Researcher: The target is the microcin J25-processing protein McjB C-terminal domain-containing protein from Actinomycetes: MSSPETLFAADRPPLSLRLAARLAVAVALPVAHLPPRRIRLLLSMVRRGAAPATYRQAQAARSAVITVSLTCAGKGCLPRSIATALLCRLHGRWPTWRTGVRTGPFGAHAWVEAEGRAVDEGEQVLAFRPLITVEPRRP

The starting nanobody is: EVQLVESGGGLVQPGGSLTLSCAASGFTISDYNMAWYRQAPGKKRELVAFIYLDGRTEYMDSVKGRFTISRDNAKNSVYLQMNSLRAEDTAVYYCAALTITSFGSSWGQGTLVTVSS

Modelled complex:
């Protein structure tokens, strides 16, 4: 028997957004296995025509992706970031998608930014040197 | 079978120069950001230089102006030109293809550079 919290969770997005997030995750998971150049090319093509996302739009998309996918809630920063961007794209928007590397200690990360801020990342993201960026185009 | 083979290391006096080469097989380097990192005995690995997909380069502060990373996509190879070598540059040097979710483990054995009078 489900608990009341599975029916009414404080951060649970609507059913339609959860279904869209599942679709975005289903695409993002195989895309995350491509070499970096191919991911950049694909996301650059998908971004075409989209307006910049607001912070709230990107945050809602990221939260929905985490809600529907254990991988994206955990260690899967790359599929999480891709799915977040794709979900924003389904609503005509695009966040800045970034990957980066840190050198002390070595690490790699992928995230999204909107309105000049990393979305739901701690300040530790500032230690990452950007390697790849796919940002919204301005008219 | 993915492979990176580093070469060009050796013994050199301070102020000398070496060119390191990294030949890749089993994958296409033009699809990746590429890097050189090094590890001296008892020290943590450090990123020395990297080259972006678009050809931009970046270097750690202590080698800037002395080292140059380059790639030749037609030869599927990456190079590190090291000039004005110092004793502190002594290390095993590795090249790496940087994936987005994991920061490069070397697929090769590395090449030893020893700078000593």
């Amino acid at each position: 028997m489900s608990s009341p919290e599975t029916l009414f969770a404080a951060d649970r997005p609507p059913l339609s957004l959860r279904l869209a997030a599942r679709l975005a995750v289903a695409v993002a998971l195989p895309v995350a296995h491509l070499p970096p150049r191919r991911i950049r090319l694909l996301l650059s093509m998908v971004r075409r025509g989209a307006a910049p996302a607001t912070y709230r739009q990107a945050q809602a998309a990221r939260s929905a992706v985490i809600t529907v996918s254990l991988t994206c809630a955990g260690k899967g920063c790359l599929p999480r970031s891709i799915a977040t961007a794709l979900l924003c794209r389904l609503h005509g928007r695009w966040p800045t998608w970034r990957t980066g590397v840190r050198t002390g200690p070595f690490g790699a990360h992928a995230w999204v930014e909107a309105e000049g801020r990393a979305v739901d990342e701690g300040e530790q993201v500032l230690a990452f040197r950007p390697l790849i960026t796919v940002e919204p185009r301005r008219p | 079978e993915v492979q990176l083979v580093e070469s060009g290391g050796g013994l050199v006096q301070p102020g000398g120069s070496l060119t390191l080469s990294c030949a890749a097989s089993g994958f296409t380097i033009s699809d990746y950001n590429m890097a050189w990192y090094r590890q001296a005995p008892g020290k943590k690995r450090e990123l020395v230089a990297f080259i972006y997909l678009d050809g931009r380069t970046e270097y750690m502060d202590s080698v800037k102006g002395r080292f140059t990373i380059s790639r030749d996509n037609a030869k599927n190879s990456v190079y590190l030109q090291m000039n004005s070598l110092r004793a502190e540059d002594t290390a095993v040097y590795y090249c790496a293809a940087l994936t987005i979710t994991s920061f490069g483990s070397s697929w090769g054995q590395g090449t030893l550079v020893t700078v000593s009078s």

Modeller: All structures and outcomes here are computed predictions, untested by experiment.

Researcher: Numbering each chain sequentially, what do the binder edits asparagine 33 to leucine, isoleucine 100 to leucine and phenylalanine 103 to methionine do to the interaction?

Modeller: They tighten the predicted interaction, and this candidate becomes the incumbent. Asn33 only grazes the target, whereas Leu33 in CDR1 rests against its Pro36 and Leu131, plausibly a better match for that nonpolar surface. In CDR3, Leu100 keeps target Pro36, Leu78 and Thr99 but loses Ile132, while Met103 keeps only Phe106. No single edit can take the credit.

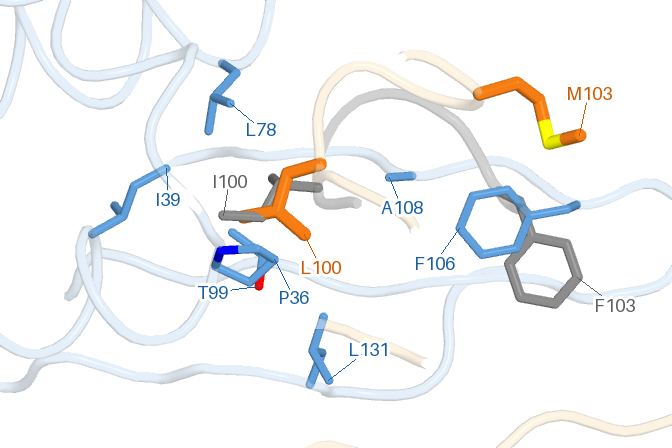
Isoleucine 100 to leucine and phenylalanine 103 to methionine, old side chains gray and new orange, with target Pro36, Leu78 and Phe106 in blue. Each close-up shows one of several predicted models, with close polar atoms joined by dashes; only those that persist from model to model count as bonds in the text.

Researcher: How does a candidate with phenylalanine 50 to methionine, leucine 98 to isoleucine and threonine 101 to tryptophan compare?

Modeller: It probably matches the incumbent, which stays. Met50 in CDR2 preserves contact with target Val101 and Phe106. Trp101 lies against target Ala32, His33, Leu78 and Pro79, a patch threonine hardly reaches, but position 98 loses target Phe106. Gains and losses may cancel.

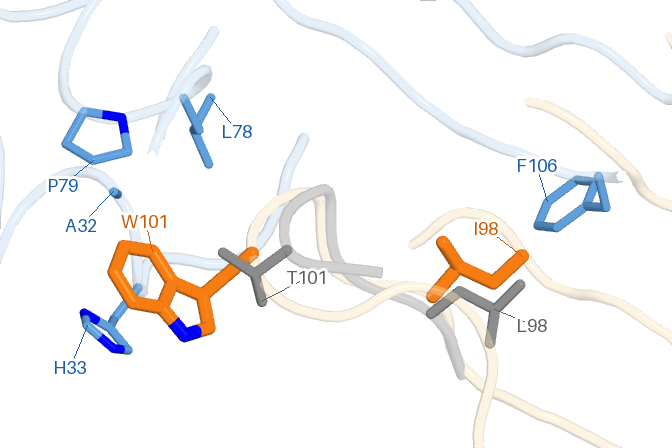
Threonine 101 to tryptophan and leucine 98 to isoleucine, with target His33, Leu78 and Phe106.

Researcher: Are phenylalanine 50 to proline and leucine 98 to histidine an improvement?

Modeller: No, a large predicted regression, with no reliable placement of the binder. Both original residues lean on target Phe106. Proline may distort the binder's strand, and histidine is more polar than leucine, so either could be responsible.

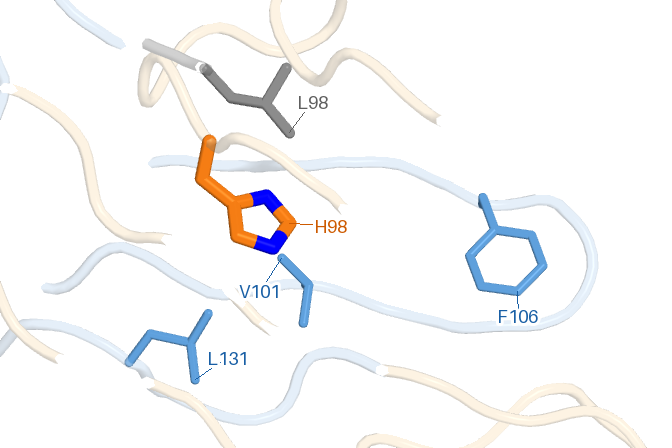
Leucine 98 to histidine, with target Val101, Phe106 and Leu131.

Researcher: Do aspartate 31 to methionine, leucine 53 to isoleucine and leucine 98 to phenylalanine improve or worsen binding?

Modeller: They greatly worsen predicted binding, leaving the docking uncertain. The incumbent's Asp31 in CDR1 forms salt bridges with target Arg37 and Arg38, which methionine cannot make. The other edits stay hydrophobic but may fit poorly where Leu53 meets target Pro36, Arg37 and Ile132, and Leu98 meets Phe106.

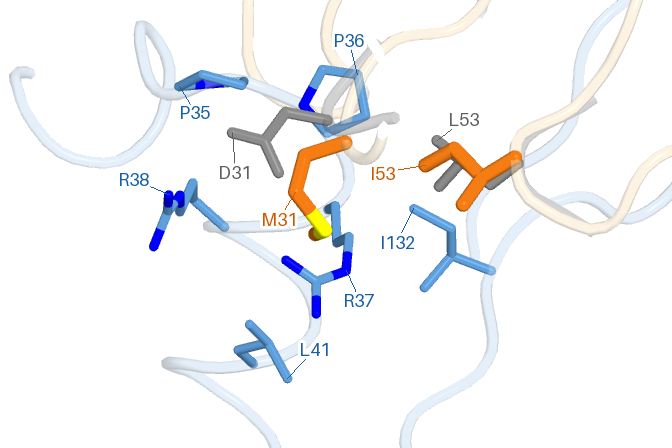
Aspartate 31 to methionine and leucine 53 to isoleucine, overlaid on the earlier pose, with target Arg37, Arg38 and Ile132.

Researcher: What do leucine 53 to aspartate and glycine 104 to arginine do to the interaction?

Modeller: They loosen it sharply in the prediction, and no convincing complex emerges. Aspartate puts a charge where leucine meets the target's nonpolar Pro36 and Ile132, which may be costly despite nearby Arg37. Binder Gly104 has no consistent contact, though arginine could restrict the CDR3 loop.

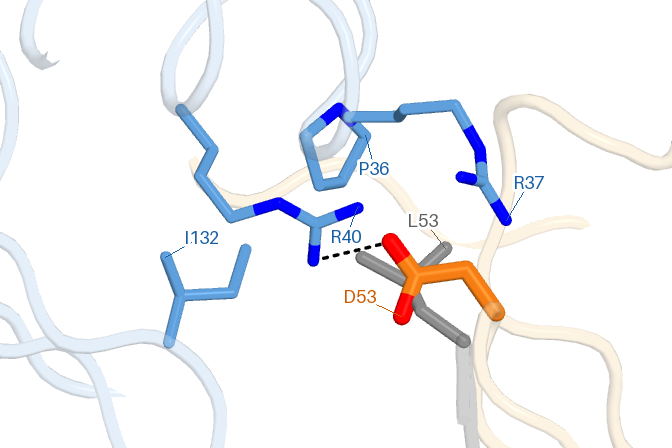
Leucine 53 to aspartate, with target Pro36, Arg37 and Ile132.

Researcher: How do tyrosine 32 to isoleucine, leucine 98 to alanine and leucine 100 to threonine fare against the incumbent?

Modeller: This candidate probably underperforms it by a wide margin, and its position is unresolved. Binder Tyr32 covers target Pro35 and Pro36, Leu98 meets Phe106, and Leu100 meets Pro36, Leu78 and Thr99. Each replacement is smaller, so less nonpolar surface is likely buried.

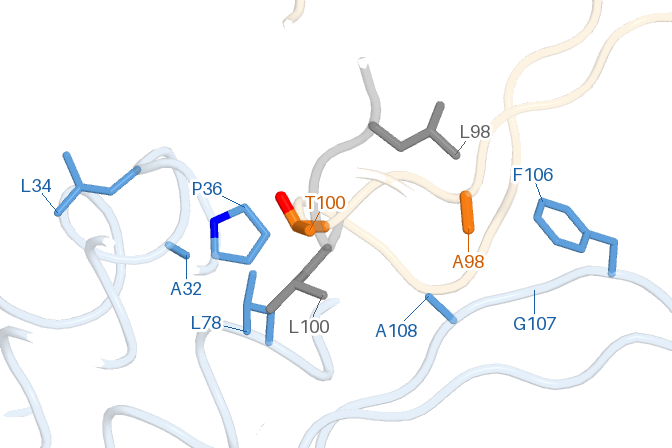
Leucine 100 to threonine and leucine 98 to alanine, with target Pro36, Leu78 and Phe106.

Researcher: Is aspartate 31 to asparagine with leucine 98 to arginine an improvement?

Modeller: No, a severe predicted regression, without a trustworthy pose. Asparagine keeps aspartate's shape but lacks the charge that pairs with target Arg37 and Arg38. Arginine brings a long, charged side chain to leucine's place beside target Phe106. Either change could hurt.

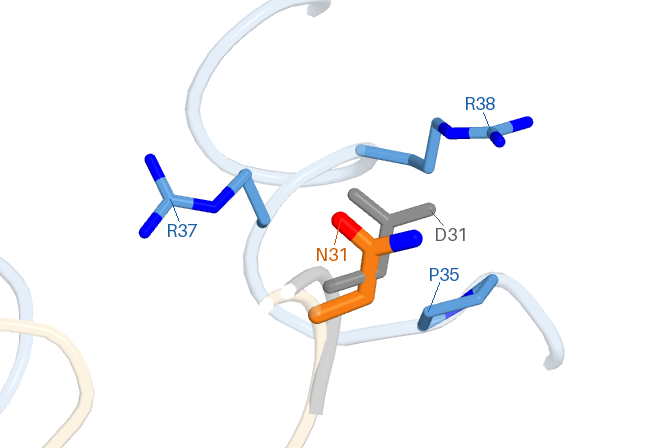
Aspartate 31 to asparagine, with target Pro35, Arg37 and Arg38.

Researcher: Do aspartate 31 to leucine and leucine 33 to glycine help or harm binding?

Modeller: They harm predicted binding badly, and the new contacts cannot be assigned. Leucine cannot keep the salt bridges to target Arg37 and Arg38, and glycine has no side chain to lay against target Pro36 and Leu131. Both charge pairing and packing probably suffer.

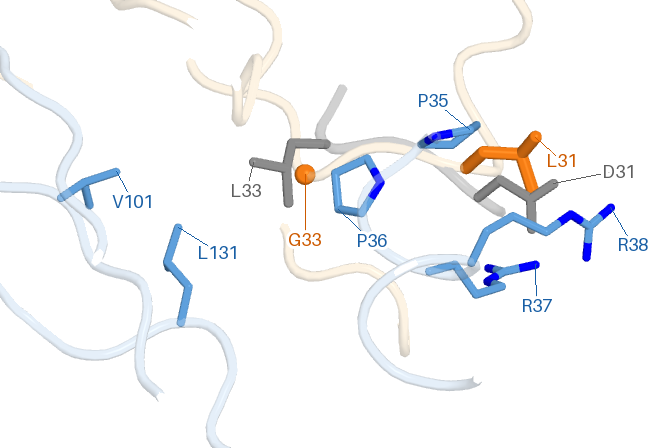
Aspartate 31 to leucine and leucine 33 to glycine, with target Pro36, Arg37, Arg38 and Leu131.

Researcher: What do phenylalanine 50 to isoleucine and tyrosine 52 to isoleucine do to the interaction?

Modeller: They tighten the modelled interaction, and both carry forward. Ile50 loses steady contact with target Val101 and Phe106, while Ile52 keeps Leu131, so their own contacts do not explain the gain. Smaller side chains may let neighbours settle: binder Leu53 gains target Arg40, Arg56 hydrogen-bonds to the target's Leu131 backbone, and Leu100 reaches Ile132. Binder Asp31 and Leu33 lose some packing.

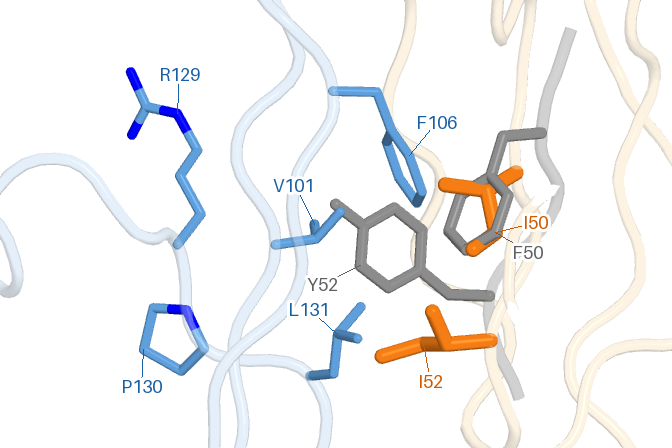
Tyrosine 52 to isoleucine and phenylalanine 50 to isoleucine, with target Val101, Phe106 and Leu131.

Researcher: How does isoleucine 52 to tyrosine with threonine 99 to serine compare?

Modeller: It probably outperforms the incumbent by a large margin, and replaces it. The restored Tyr52 still meets target Leu131 and adds a hydrogen bond to Arg129, impossible for isoleucine's side chain. Position 99 stays peripheral, brushing target Ala108 instead of Pro36.

The binder also shifts. Its Leu33 gains target Val101 and Leu131, and its Ala35 gains Phe106, while its Tyr32 leaves Pro35 and Pro36 and its Asp31 loses a backbone hydrogen bond to Arg37. The benefit may lie in this new seating, and neither edit is tested alone.

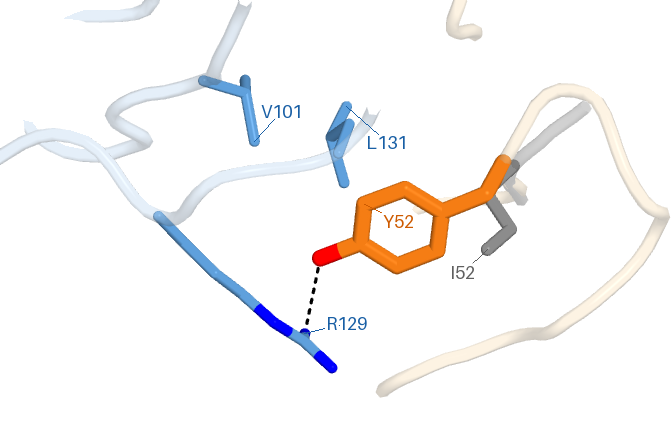
Isoleucine 52 to tyrosine, with the old binder overlaid on the new pose beside target Val101, Arg129 and Leu131.

Researcher: Are arginine 56 to glutamate, threonine 101 to isoleucine and methionine 103 to tyrosine an improvement?

Modeller: No, a large computed regression. Glu56 turns a like-charge encounter with target Arg129 into a salt bridge, and Tyr103 adds target Ala110 to methionine's contacts with Cys77, Leu78, Ala108 and His109. However, position 101 trades target Pro36 and Leu78 for His33, and binder Leu98 loses Val101. These contacts do not readily explain so large a drop, and they show that a new salt bridge guarantees no overall gain.

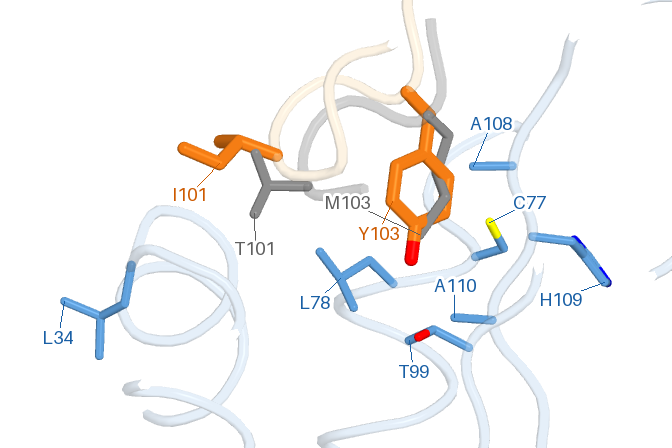
Methionine 103 to tyrosine and threonine 101 to isoleucine, with target Cys77, Leu78, His109 and Ala110.

Researcher: Do leucine 33 to phenylalanine and methionine 103 to phenylalanine improve or worsen binding?

Modeller: They worsen predicted binding greatly, with no dependable arrangement. Binder Leu33 fits against target Val101 and Leu131, and Met103 against the patch around Cys77 and His109. Rigid rings may crowd these sites. The starting design accommodates Phe103, so any penalty there would depend on its surroundings.

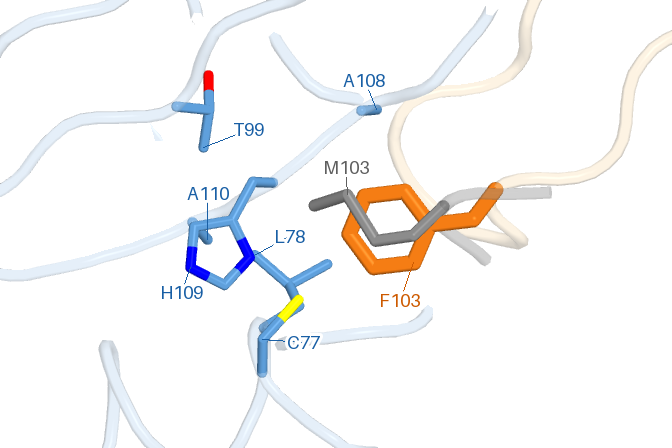
Methionine 103 to phenylalanine, with target Cys77, Leu78, Ala108 and His109.

Researcher: What do alanine 35 to phenylalanine and alanine 96 to isoleucine do to the interaction?

Modeller: They are expected to loosen it drastically, and the binder finds no clear seat. Both alanines, in CDR1 and CDR3, touch target Phe106. Their small size probably leaves room for its ring, which larger residues would take up.

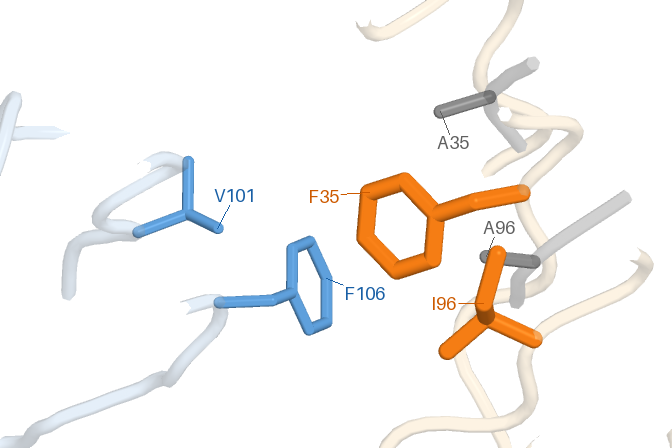
Alanine 35 to phenylalanine and alanine 96 to isoleucine, with target Val101 and Phe106.

Researcher: How does leucine 53 to proline with serine 105 to aspartate compare?

Modeller: It probably falls far below the incumbent, and its docking is uncertain. Proline replaces a leucine resting on target Pro36 and may bend CDR2. Binder Ser105 only skims target Phe106, but a charge beside that ring could be unfavorable.

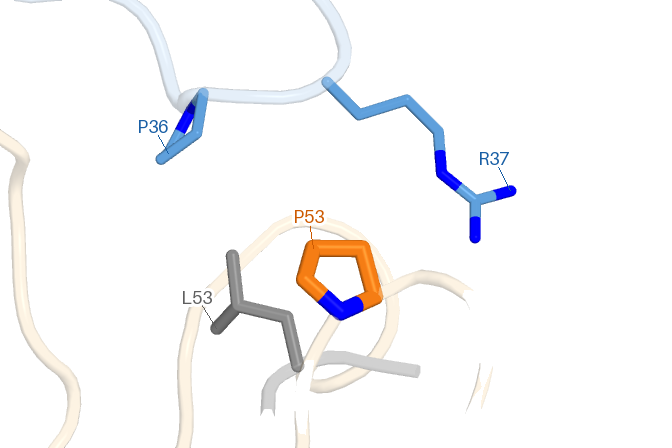
Leucine 53 to proline, with target Pro36 and Arg37.

Researcher: Is leucine 100 to glycine with methionine 103 to phenylalanine an improvement?

Modeller: No, a steep predicted regression, with no well-defined complex. Glycine removes the side chain meeting target Leu131 and may make CDR3 floppier. Phenylalanine may fit the target's Cys77 and His109 patch less well than flexible methionine, though its effect is not isolated.

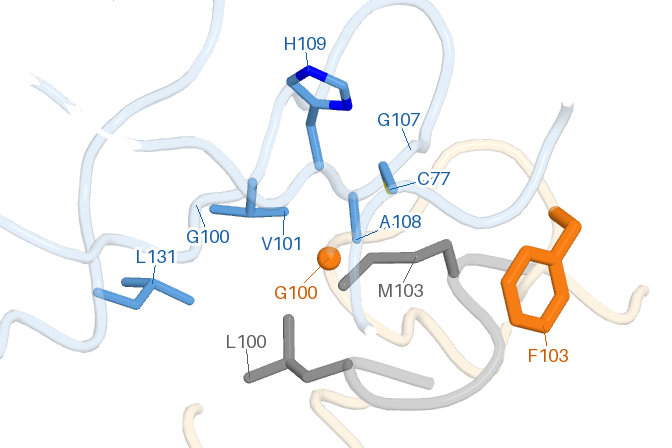
Methionine 103 to phenylalanine and leucine 100 to glycine, overlaid on the earlier pose, with target Cys77, His109 and Leu131.

Researcher: Which design is best overall?

Modeller: The incumbent carrying Leu33, Ile50, Ser99, Leu100 and Met103, with Tyr52 restored, is predicted to bind far better than the start, with a confidently modelled interface: EVQLVESGGGLVQPGGSLTLSCAASGFTISDYLMAWYRQAPGKKRELVAIIYLDGRTEYMDSVKGRFTISRDNAKNSVYLQMNSLRAEDTAVYYCAALSLTSMGSSWGQGTLVTVSS

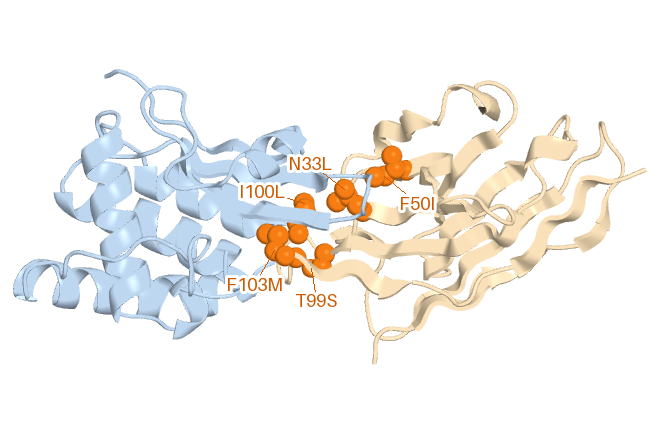
The final complex, target pale blue and binder pale orange, with side chains that differ from the start as orange spheres.

Researcher: What does this target want from a binder?

Modeller: The predictions favor a hydrophobic cradle for target Phe106, built from small Ala35 and Ala96, aliphatic Ile50 and Leu98, and the framework aromatics Tyr37 and Trp107. Binder leucines 33 and 100 cover target Leu131, Leu53 and Thr101 meet target Pro36, and flexible Met103 lies against target Cys77, Leu78, Ala108 and His109. For polar anchors, binder Tyr52 and Glu58 give target Arg129 a hydrogen bond and a salt bridge, while Tyr37 hydrogen-bonds to the target's Thr103 backbone.

They disfavor crowding the cradle, charge at binder positions 53 or 98, proline at 50 or 53, shrinking the interface leucines and, in the final pose, rings at 103. Candidates replacing Asp31 fare badly in the earlier pose, though it is not among the final contacts. Each warning comes from combined edits, so blame on any one residue remains an inference.